Student: The target is a gene transfer agent protein from Sphingomonas, and the site is a stretch of strands with adjoining loops and the end of a helix.

Target sequence: MSGGGSDPATALQAALVAAVGTVVTTFDAPPVRAALPHAVVEDAVLARWGGAGIDGREGRVRIMLHDAGERPVRLRTLAAQVEEAIAALSGAIDGGWRVVALRLVRTRIVKSGGGDRWAATGEFAVKIYREI

Starting minibinder: MSEKEKTIEVLEKLKKIAGKFAGDPAGQSQKDREEYKRLIAEVKEALPNDPSFLNHGKEAEKSLSGSDKELRRSSLSLYFFLEDKIEQLKEEL

The two are predicted to dock like this:
Amino acid sequence: MSGGGSDPATALQAALVAAVGTVVTTFDAPPVRAALPHAVVEDAVLARWGGAGIDGREGRVRIMLHDAGERPVRLRTLAAQVEEAIAALSGAIDGGWRVVALRLVRTRIVKSGGGDRWAATGEFAVKIYREI
Amino acid sequence: MSEKEKTIEVLEKLKKIAGKFAGDPAGQSQKDREEYKRLIAEVKEALPNDPSFLNHGKEAEKSLSGSDKELRRSSLSLYFFLEDKIEQLKEEL
Repeated sequence: MSGGGSDPATALQAALVAAVGTVVTTFDAPPVRAALPHAVVEDAVLARWGGAGIDGREGRVRIMLHDAGERPVRLRTLAAQVEEAIAALSGAIDGGWRVVALRLVRTRIVKSGGGDRWAATGEFAVKIYREI
Repeated sequence: MSEKEKTIEVLEKLKKIAGKFAGDPAGQSQKDREEYKRLIAEVKEALPNDPSFLNHGKEAEKSLSGSDKELRRSSLSLYFFLEDKIEQLKEEL
């Protein structure tokens, strides 16, 4: 990871961890041990976007939610709350970056692992920029 | 004209005026400032459940009472948001 704390992917991940963390315990990498439910913000995949006078990035980020139960009722509720928290994320984040778009493009819930484990994946399209 | 097409039309109007404020915040008339506020309110009615627009719109409206730097920044952010939203809606047609 280059650039330290002003890296756009790092700044975005931190903002997402904070936003999703208002809903559920959230990690920036898969935890070794964690209570259920919890969320993991995966690394963003970003490419250059924008024009003269701005330094922009666009791409995708995935949020993984993990829960247990006979049916994924709580997980579905959490997924909706996480989507709402992410959709409200806009404006300034670390490093002078600003989030201008964050929208859900795909969601999936699957039974994961043995027993009554469930995972939800939310994939979000993102655009951020920084003025030069 | 469908509801989605009407929504796109009003978003295009707001994007255009946001771009003017982003390019030259000090050079816009009071009449243009009132029109900006009016279009923000109109788009809020068209996108009542879009939290990202509600945030961008509120920031832009607040910035009309702030410095030129604040107004430029909020208007540029709103411009890019509207550009993305219009693209999304056109893809859904």

How do they meet?

Tutor: Every structure and outcome here is a computed prediction, untested by experiment. The binder's third helix lies against target Ala87, Ala88, Ser90 and Val100. Its fourth helix covers the target's hydrophobic Trp49, Ile54, Val100 and Tyr129, and reaches the positively charged Arg98, Arg103 and Lys127. Each variant is compared with the parent sequence, meaning the best design so far.

Student: Binder Phe80, on the fourth helix, rests against target Trp49, Ile54, Val100 and Tyr129. What does valine in place of Phe80 do?

Tutor: Predicted affinity falls sharply, and the binder has no reliable placement. Valine is probably too short to cover the patch that the ring spans.

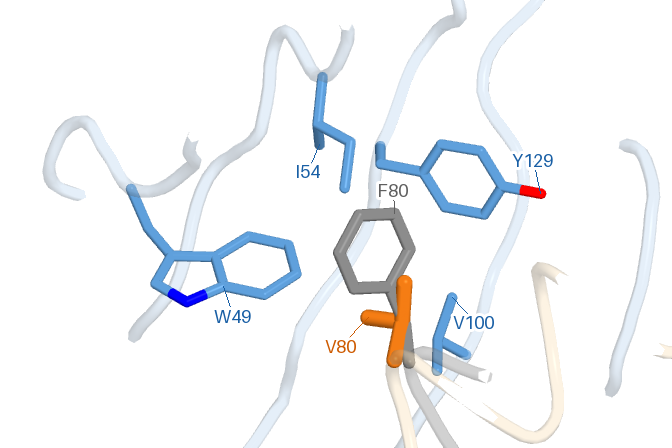
Valine (orange) in place of binder Phe80 (gray), with target Trp49, Ile54, Val100 and Tyr129 (blue). Here and below, any dashes link polar atoms that lie close in one sampled model; the text goes by what most predictions agree on, which may be fewer bonds.

Student: What about lysine in place of Glu59, a third-helix residue with no lasting target contact?

Tutor: It ranks about the same. The lysine only grazes target Ser90 and Gly91, which may be why reversing the charge matters little. The parent sequence stays.

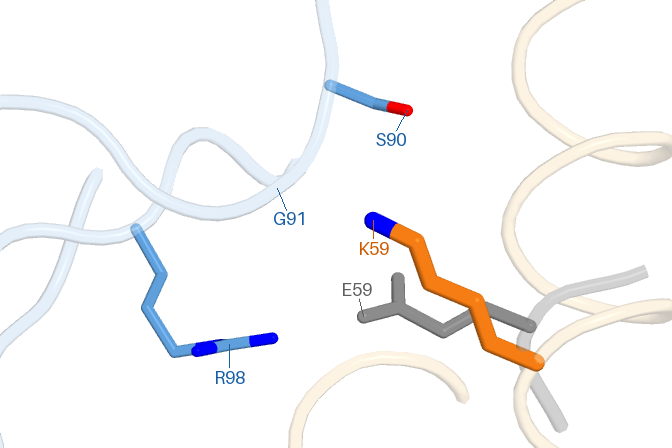
Lysine in place of binder Glu59, near target Ser90, Gly91 and Arg98.

Student: On the fourth helix, Ser77 hydrogen-bonds to target Arg98 and Tyr129. How does alanine in place of Ser77 fare?

Tutor: Computed binding goes down. Alanine just brushes target Val100 and Tyr129, and losing the hydroxyl's hydrogen bonds is the likely cost.

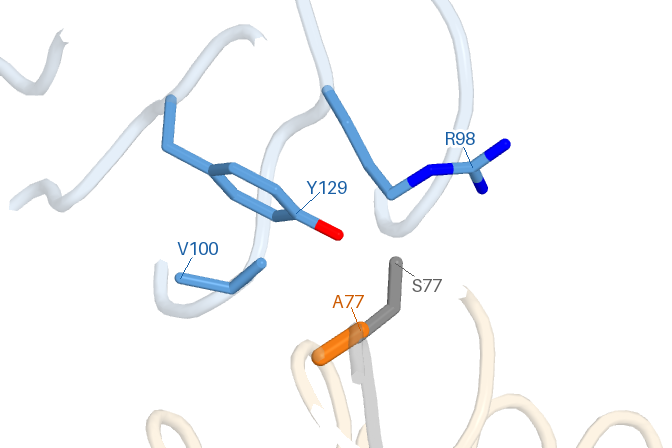
Alanine in place of binder Ser77, with target Arg98, Val100 and Tyr129.

Student: And aspartate in place of Ser77, facing those same partners?

Tutor: Predicted affinity rises greatly. Aspartate keeps the hydrogen bond to target Tyr129, lies against Arg98 and Val100, and forms a salt bridge with Arg98. That charge pairing seems to outweigh the salt bridges lost elsewhere, to target Lys127. This becomes the parent sequence.

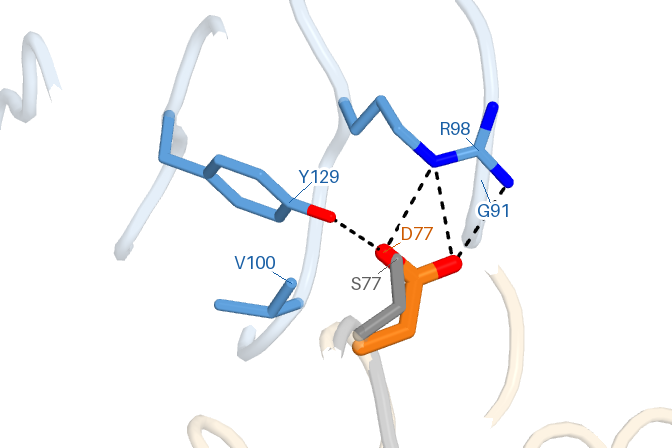
Aspartate in place of binder Ser77, with target Arg98, Val100 and Tyr129.

Student: Take lysine in place of Arg72, glutamate in place of Arg73 and glutamate in place of Asp84, all on the fourth helix. Both arginines pair with target Glu131, and Arg73 also touches target Arg98. Asp84 pairs with target Arg103 and touches Lys127.

Tutor: The variant ranks far worse, with no dependable docking. Glutamate at 73 may repel target Glu131, but the three edits cannot be separated.

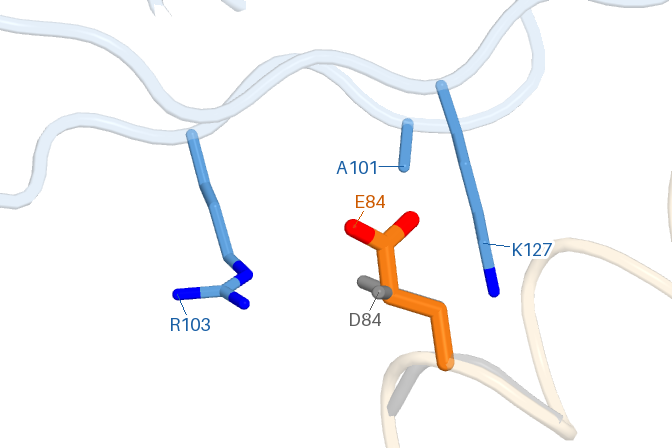
Glutamate in place of binder Asp84, laid onto the parent's pose beside target Ala101, Arg103 and Lys127.

Student: What of valine in place of Leu76, tyrosine in place of Asp77 and tryptophan in place of Asp84? The leucine touches target Tyr129 and Glu131, while the aspartates pair with target Arg98 and Arg103.

Tutor: Together they are predicted to be harmful. The binder shifts: valine meets target Trp49, Ile54 and Tyr129, tyrosine hydrogen-bonds to the target's Val99 backbone, and tryptophan finds no steady partner. The new contacts apparently fail to repay the lost salt bridges and third-helix hydrogen bonds.

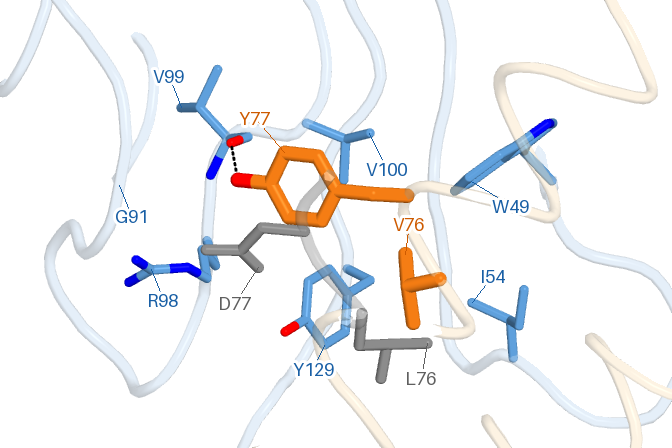
Tyrosine in place of binder Asp77 and valine in place of Leu76, with target Trp49, Ile54, Arg98, Val99 and Tyr129.

Student: His56, on the third helix, touches target Val100 and hydrogen-bonds to its backbone. What happens with phenylalanine in place of His56?

Tutor: Computed binding goes up. The ring settles against target Ser90 and Val100, and binder Asp84 and Glu87 regain their salt bridges to target Lys127. Nonpolar packing seems worth more here than the histidine's hydrogen bond. The edit is carried forward.

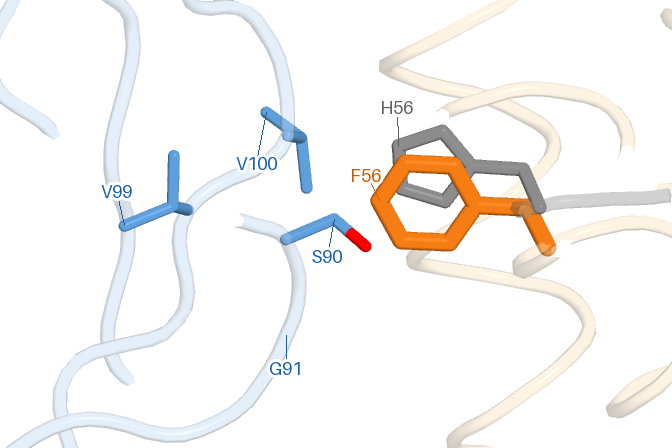
Phenylalanine in place of binder His56, with target Ser90 and Val100.

Student: With that ring against target Ser90 and Val100, what about tyrosine in place of Phe56?

Tutor: It is predicted to be strongly deleterious. Tyrosine keeps those contacts and adds a hydrogen bond to the target's Val99 backbone, so the contacts don't explain the result. Perhaps stripping water from the hydroxyl costs more than the bond returns.

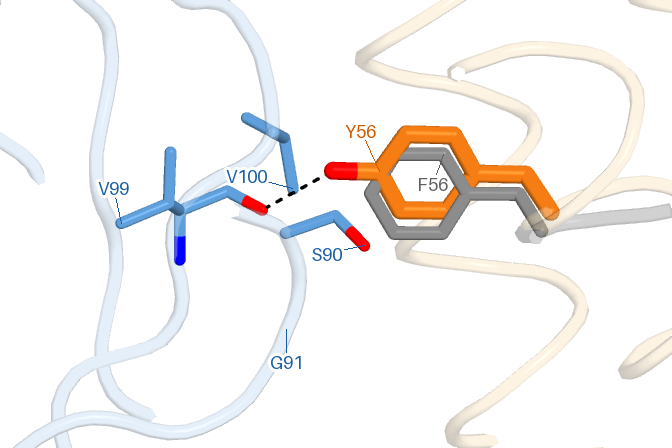
Tyrosine in place of binder Phe56, with target Ser90, Val99 and Val100.

Student: Binder Arg73 lies against target Arg98, another positive charge. How does tyrosine in place of Arg73 rank?

Tutor: Far worse. Tyrosine still touches target Arg98 and hydrogen-bonds to Glu131, so the contacts offer no clear cause. Possibly the arginine's charge is useful near that glutamate, despite its positive neighbour.

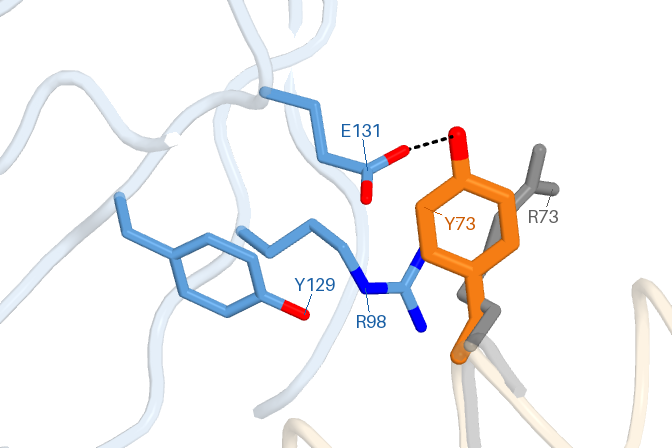
Tyrosine in place of binder Arg73, with target Arg98, Tyr129 and Glu131.

Student: Consider aspartate in place of Gln28, in a loop, proline in place of Arg33, in the second helix, and alanine in place of Asp77. Only Asp77 has steady target partners, Arg98 and Tyr129.

Tutor: Predicted affinity falls steeply, and no trustworthy binding arrangement emerges. Alanine cannot make the aspartate's polar bonds, and proline may disrupt its helix; either could contribute.

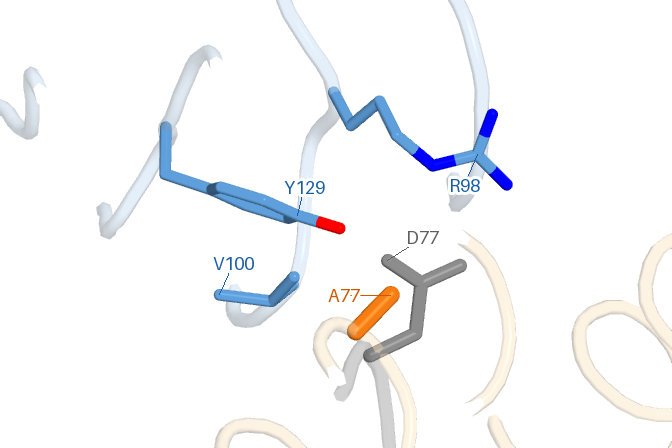
Alanine in place of binder Asp77, with target Arg98, Val100 and Tyr129.

Student: What about phenylalanine in place of Tyr36, alanine in place of Ser52 and leucine in place of Phe56? Tyr36 is off the interface, Ser52 on the third helix hydrogen-bonds to the target's Ala87 backbone, and Phe56 touches target Ser90 and Val100.

Tutor: This variant ranks worse. Alanine skims target Ala87 and Ser90, while leucine keeps Ser90 but loses Val100. That lost packing is a plausible cause, though this variant doesn't isolate it.

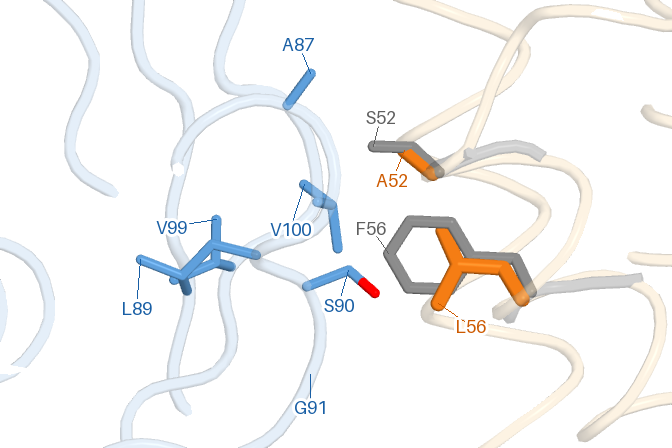
Leucine in place of binder Phe56 and alanine in place of Ser52, with target Ala87, Ser90 and Val100.

Student: And isoleucine in place of Thr7, alanine in place of Ser75 and serine in place of Asp77? Of these, just the aspartate engages the target, at Arg98 and Tyr129.

Tutor: Computed binding goes down. Serine hydrogen-bonds to both partners, and the other two positions remain out of contact. The missing charge at 77 probably matters, even though binder Glu59 now pairs with target Arg98.

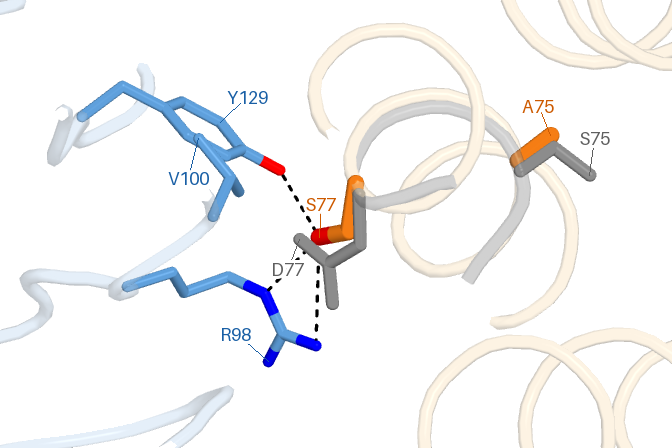
Serine in place of binder Asp77 and alanine in place of Ser75, with target Arg98 and Tyr129.

Student: Now take alanine in place of Ser52, tyrosine in place of Phe80 and serine in place of Leu82. Ser52 bonds to the target's Ala87 backbone, Phe80 covers the hydrophobic patch, and Leu82 has no stable target contact.

Tutor: The combination is predicted to be beneficial. Alanine lightly touches target Ala87 and Ser90, tyrosine covers target Trp49, Ile54 and Val100 but not Tyr129, and the new serine stays off the interface. Binder Phe56 also gains contact with target Gly91, perhaps reflecting a closer fit. No single edit can take the credit, and all three enter the parent sequence.

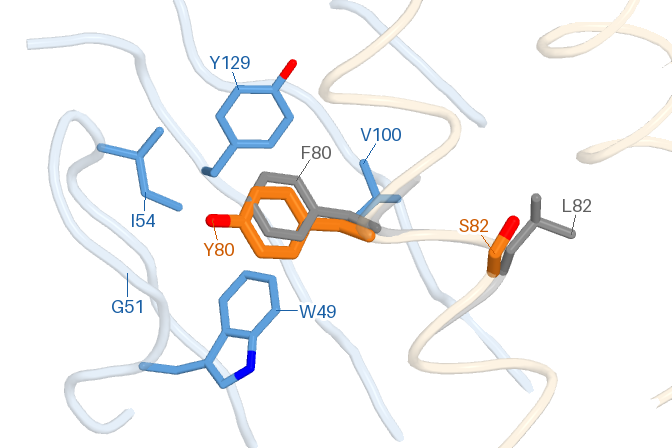
Tyrosine in place of binder Phe80 and serine in place of Leu82, with target Trp49, Ile54, Val100 and Tyr129.

Student: Binder Phe56 now rests on target Ser90, Gly91 and Val100. What does isoleucine in place of Phe56 do?

Tutor: Predicted affinity falls a long way. Isoleucine makes only glancing contact with target Ser90, Val99 and Val100, suggesting that its branched shape cannot stand in for a flat ring.

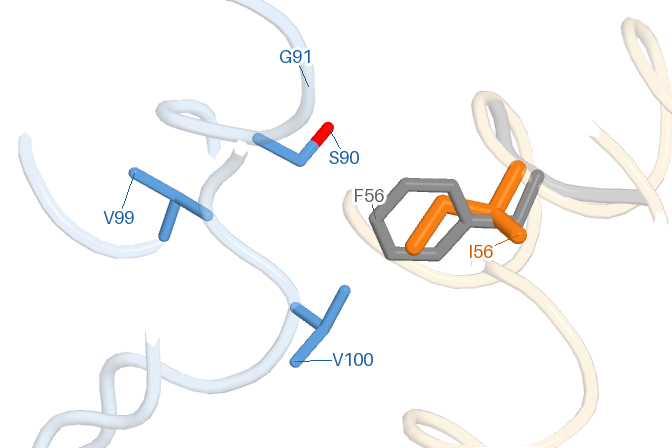
Isoleucine in place of binder Phe56, with target Ser90, Gly91, Val99 and Val100.

Student: What about aspartate in place of Ala52, which just brushes target Ala87 and Ser90?

Tutor: That is predicted to be very harmful. Aspartate contacts target Ser90 and hydrogen-bonds to it, which doesn't account for the drop. One possibility is that its charge is partly buried without a positive partner.

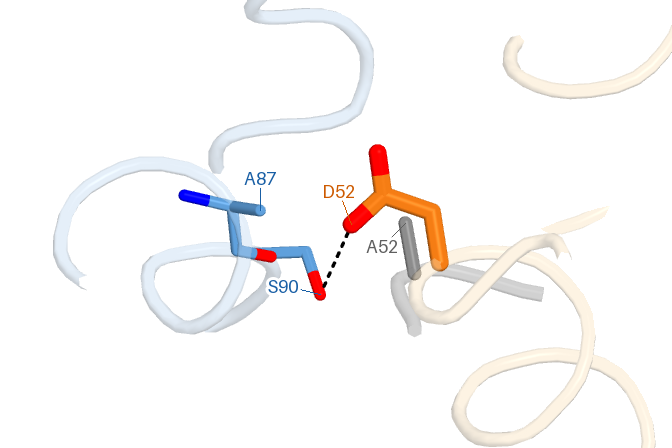
Aspartate in place of binder Ala52, with target Ala87 and Ser90.

Student: And leucine in place of Phe56 alone, where the ring meets target Ser90, Gly91 and Val100?

Tutor: It ranks worse. Of those target residues, leucine holds only Ser90. As with isoleucine, being hydrophobic seems insufficient without the ring's reach.

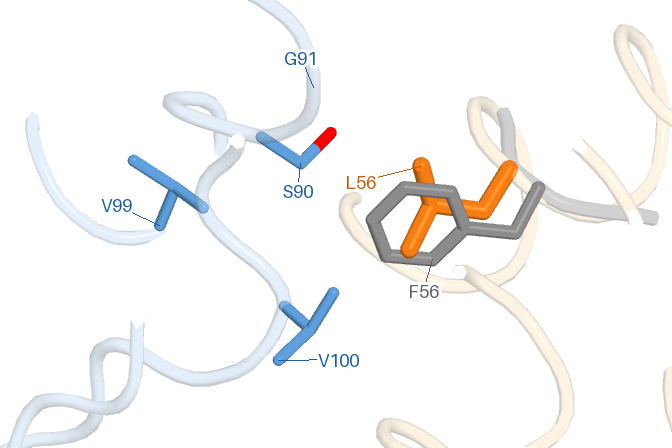
Leucine in place of binder Phe56, with target Ser90, Gly91 and Val100.

Student: Consider tyrosine in place of Arg72, phenylalanine in place of Tyr80 and glutamine in place of Glu91. The arginine pairs with target Glu131, Tyr80 covers the hydrophobic patch, and binder Glu91 grazes target Arg103.

Tutor: Computed binding goes down. The new tyrosine touches target Glu131 without a salt bridge, and binder Leu76 loses contact with that glutamate. Phenylalanine adds target Tyr129, while glutamine has no steady partner. A weaker hold on target Glu131 is a reasonable suspect.

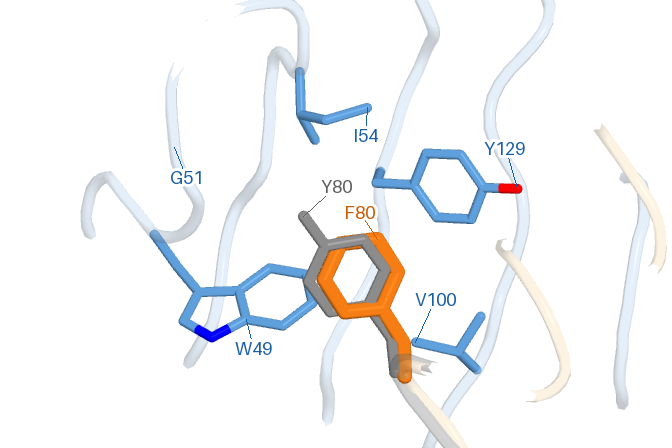
Phenylalanine in place of binder Tyr80, with target Trp49, Ile54, Val100 and Tyr129.

Student: What of histidine in place of Phe56, arginine in place of Leu76 and serine in place of Asp77? On the target, the ring touches Ser90, Gly91 and Val100, the leucine Tyr129 and Glu131, and the aspartate Arg98 and Tyr129.

Tutor: The variant ranks far worse. Histidine bonds to the target's Val100 backbone, arginine pairs with target Glu131 and touches Ile54 and Tyr129, and serine bonds only to target Tyr129. Undoing two helpful edits likely outweighs anything the arginine adds, though its own effect is unknown.

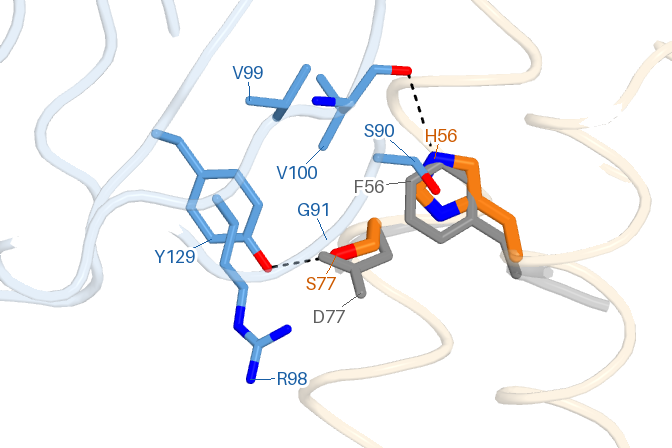
Histidine in place of binder Phe56 and serine in place of Asp77, with target Ser90, Arg98, Val100 and Tyr129.

Student: How about phenylalanine in place of Tyr80 by itself, where the tyrosine lies on target Trp49, Ile54 and Val100?

Tutor: The edit is predicted to be neutral, and the parent sequence stays. Phenylalanine keeps those contacts and adds target Tyr129. The hydroxyl seems dispensable, which suggests that the earlier gain owes more to binder Ala52, Ser82 or both.

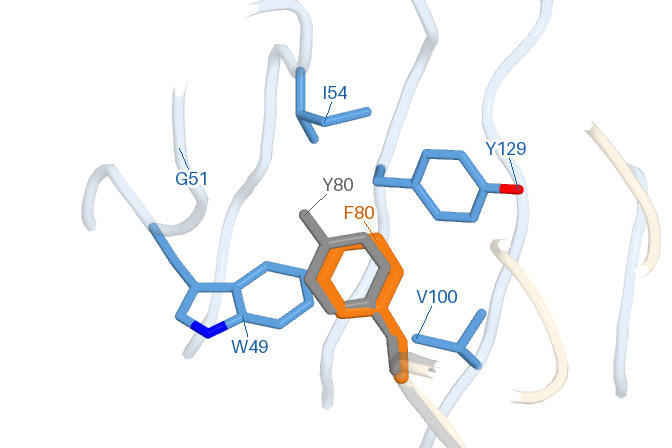
Phenylalanine in place of binder Tyr80, beside target Trp49, Ile54, Val100 and Tyr129.

Student: Which design ranks best overall?

Tutor: The one with alanine in place of Ser52, phenylalanine in place of His56, aspartate in place of Ser77, tyrosine in place of Phe80 and serine in place of Leu82. It ranks far better than the start, and its interface is confidently predicted.

Its sequence: MSEKEKTIEVLEKLKKIAGKFAGDPAGQSQKDREEYKRLIAEVKEALPNDPAFLNFGKEAEKSLSGSDKELRRSSLDLYYFSEDKIEQLKEEL

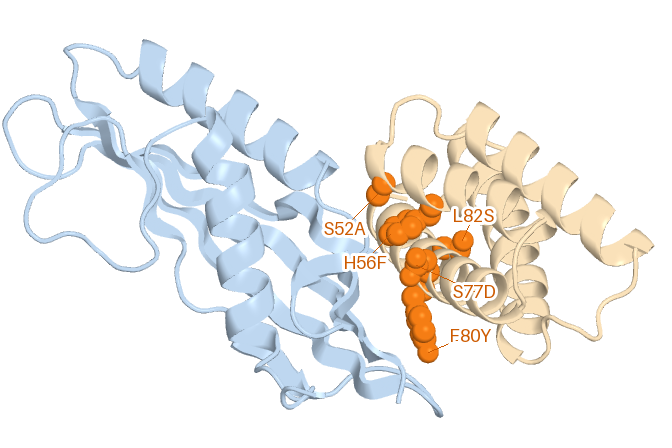
The whole complex, with the target pale blue, the binder pale orange and side chains that differ from the start as orange spheres.

Student: So what does this target want from a binder?

Tutor: The predictions favor two aromatic rings and a well-placed negative charge. Binder position 56 does best with phenylalanine, against target Ser90, Gly91 and Val100. Position 80 takes phenylalanine or tyrosine over target Trp49, Ile54 and Val100. Position 77 prefers aspartate, which engages both target Arg98 and Tyr129.

Around them, the favored design keeps Ala52 small and uncharged, Leu76 against target Tyr129, and arginines at 72 and 73, the former paired with target Glu131. Binder Asp84 and Glu87 face the target's Arg103 and Lys127 patch, though their separate worth is untested.

The predictions argue against valine at 80, alanine or serine at 77, aspartate at 52, tyrosine at 73, and histidine, tyrosine, leucine or isoleucine at 56. An added hydrogen bond is not reason enough for an edit, since at 52, 56 and 73 one accompanies a large fall in predicted affinity.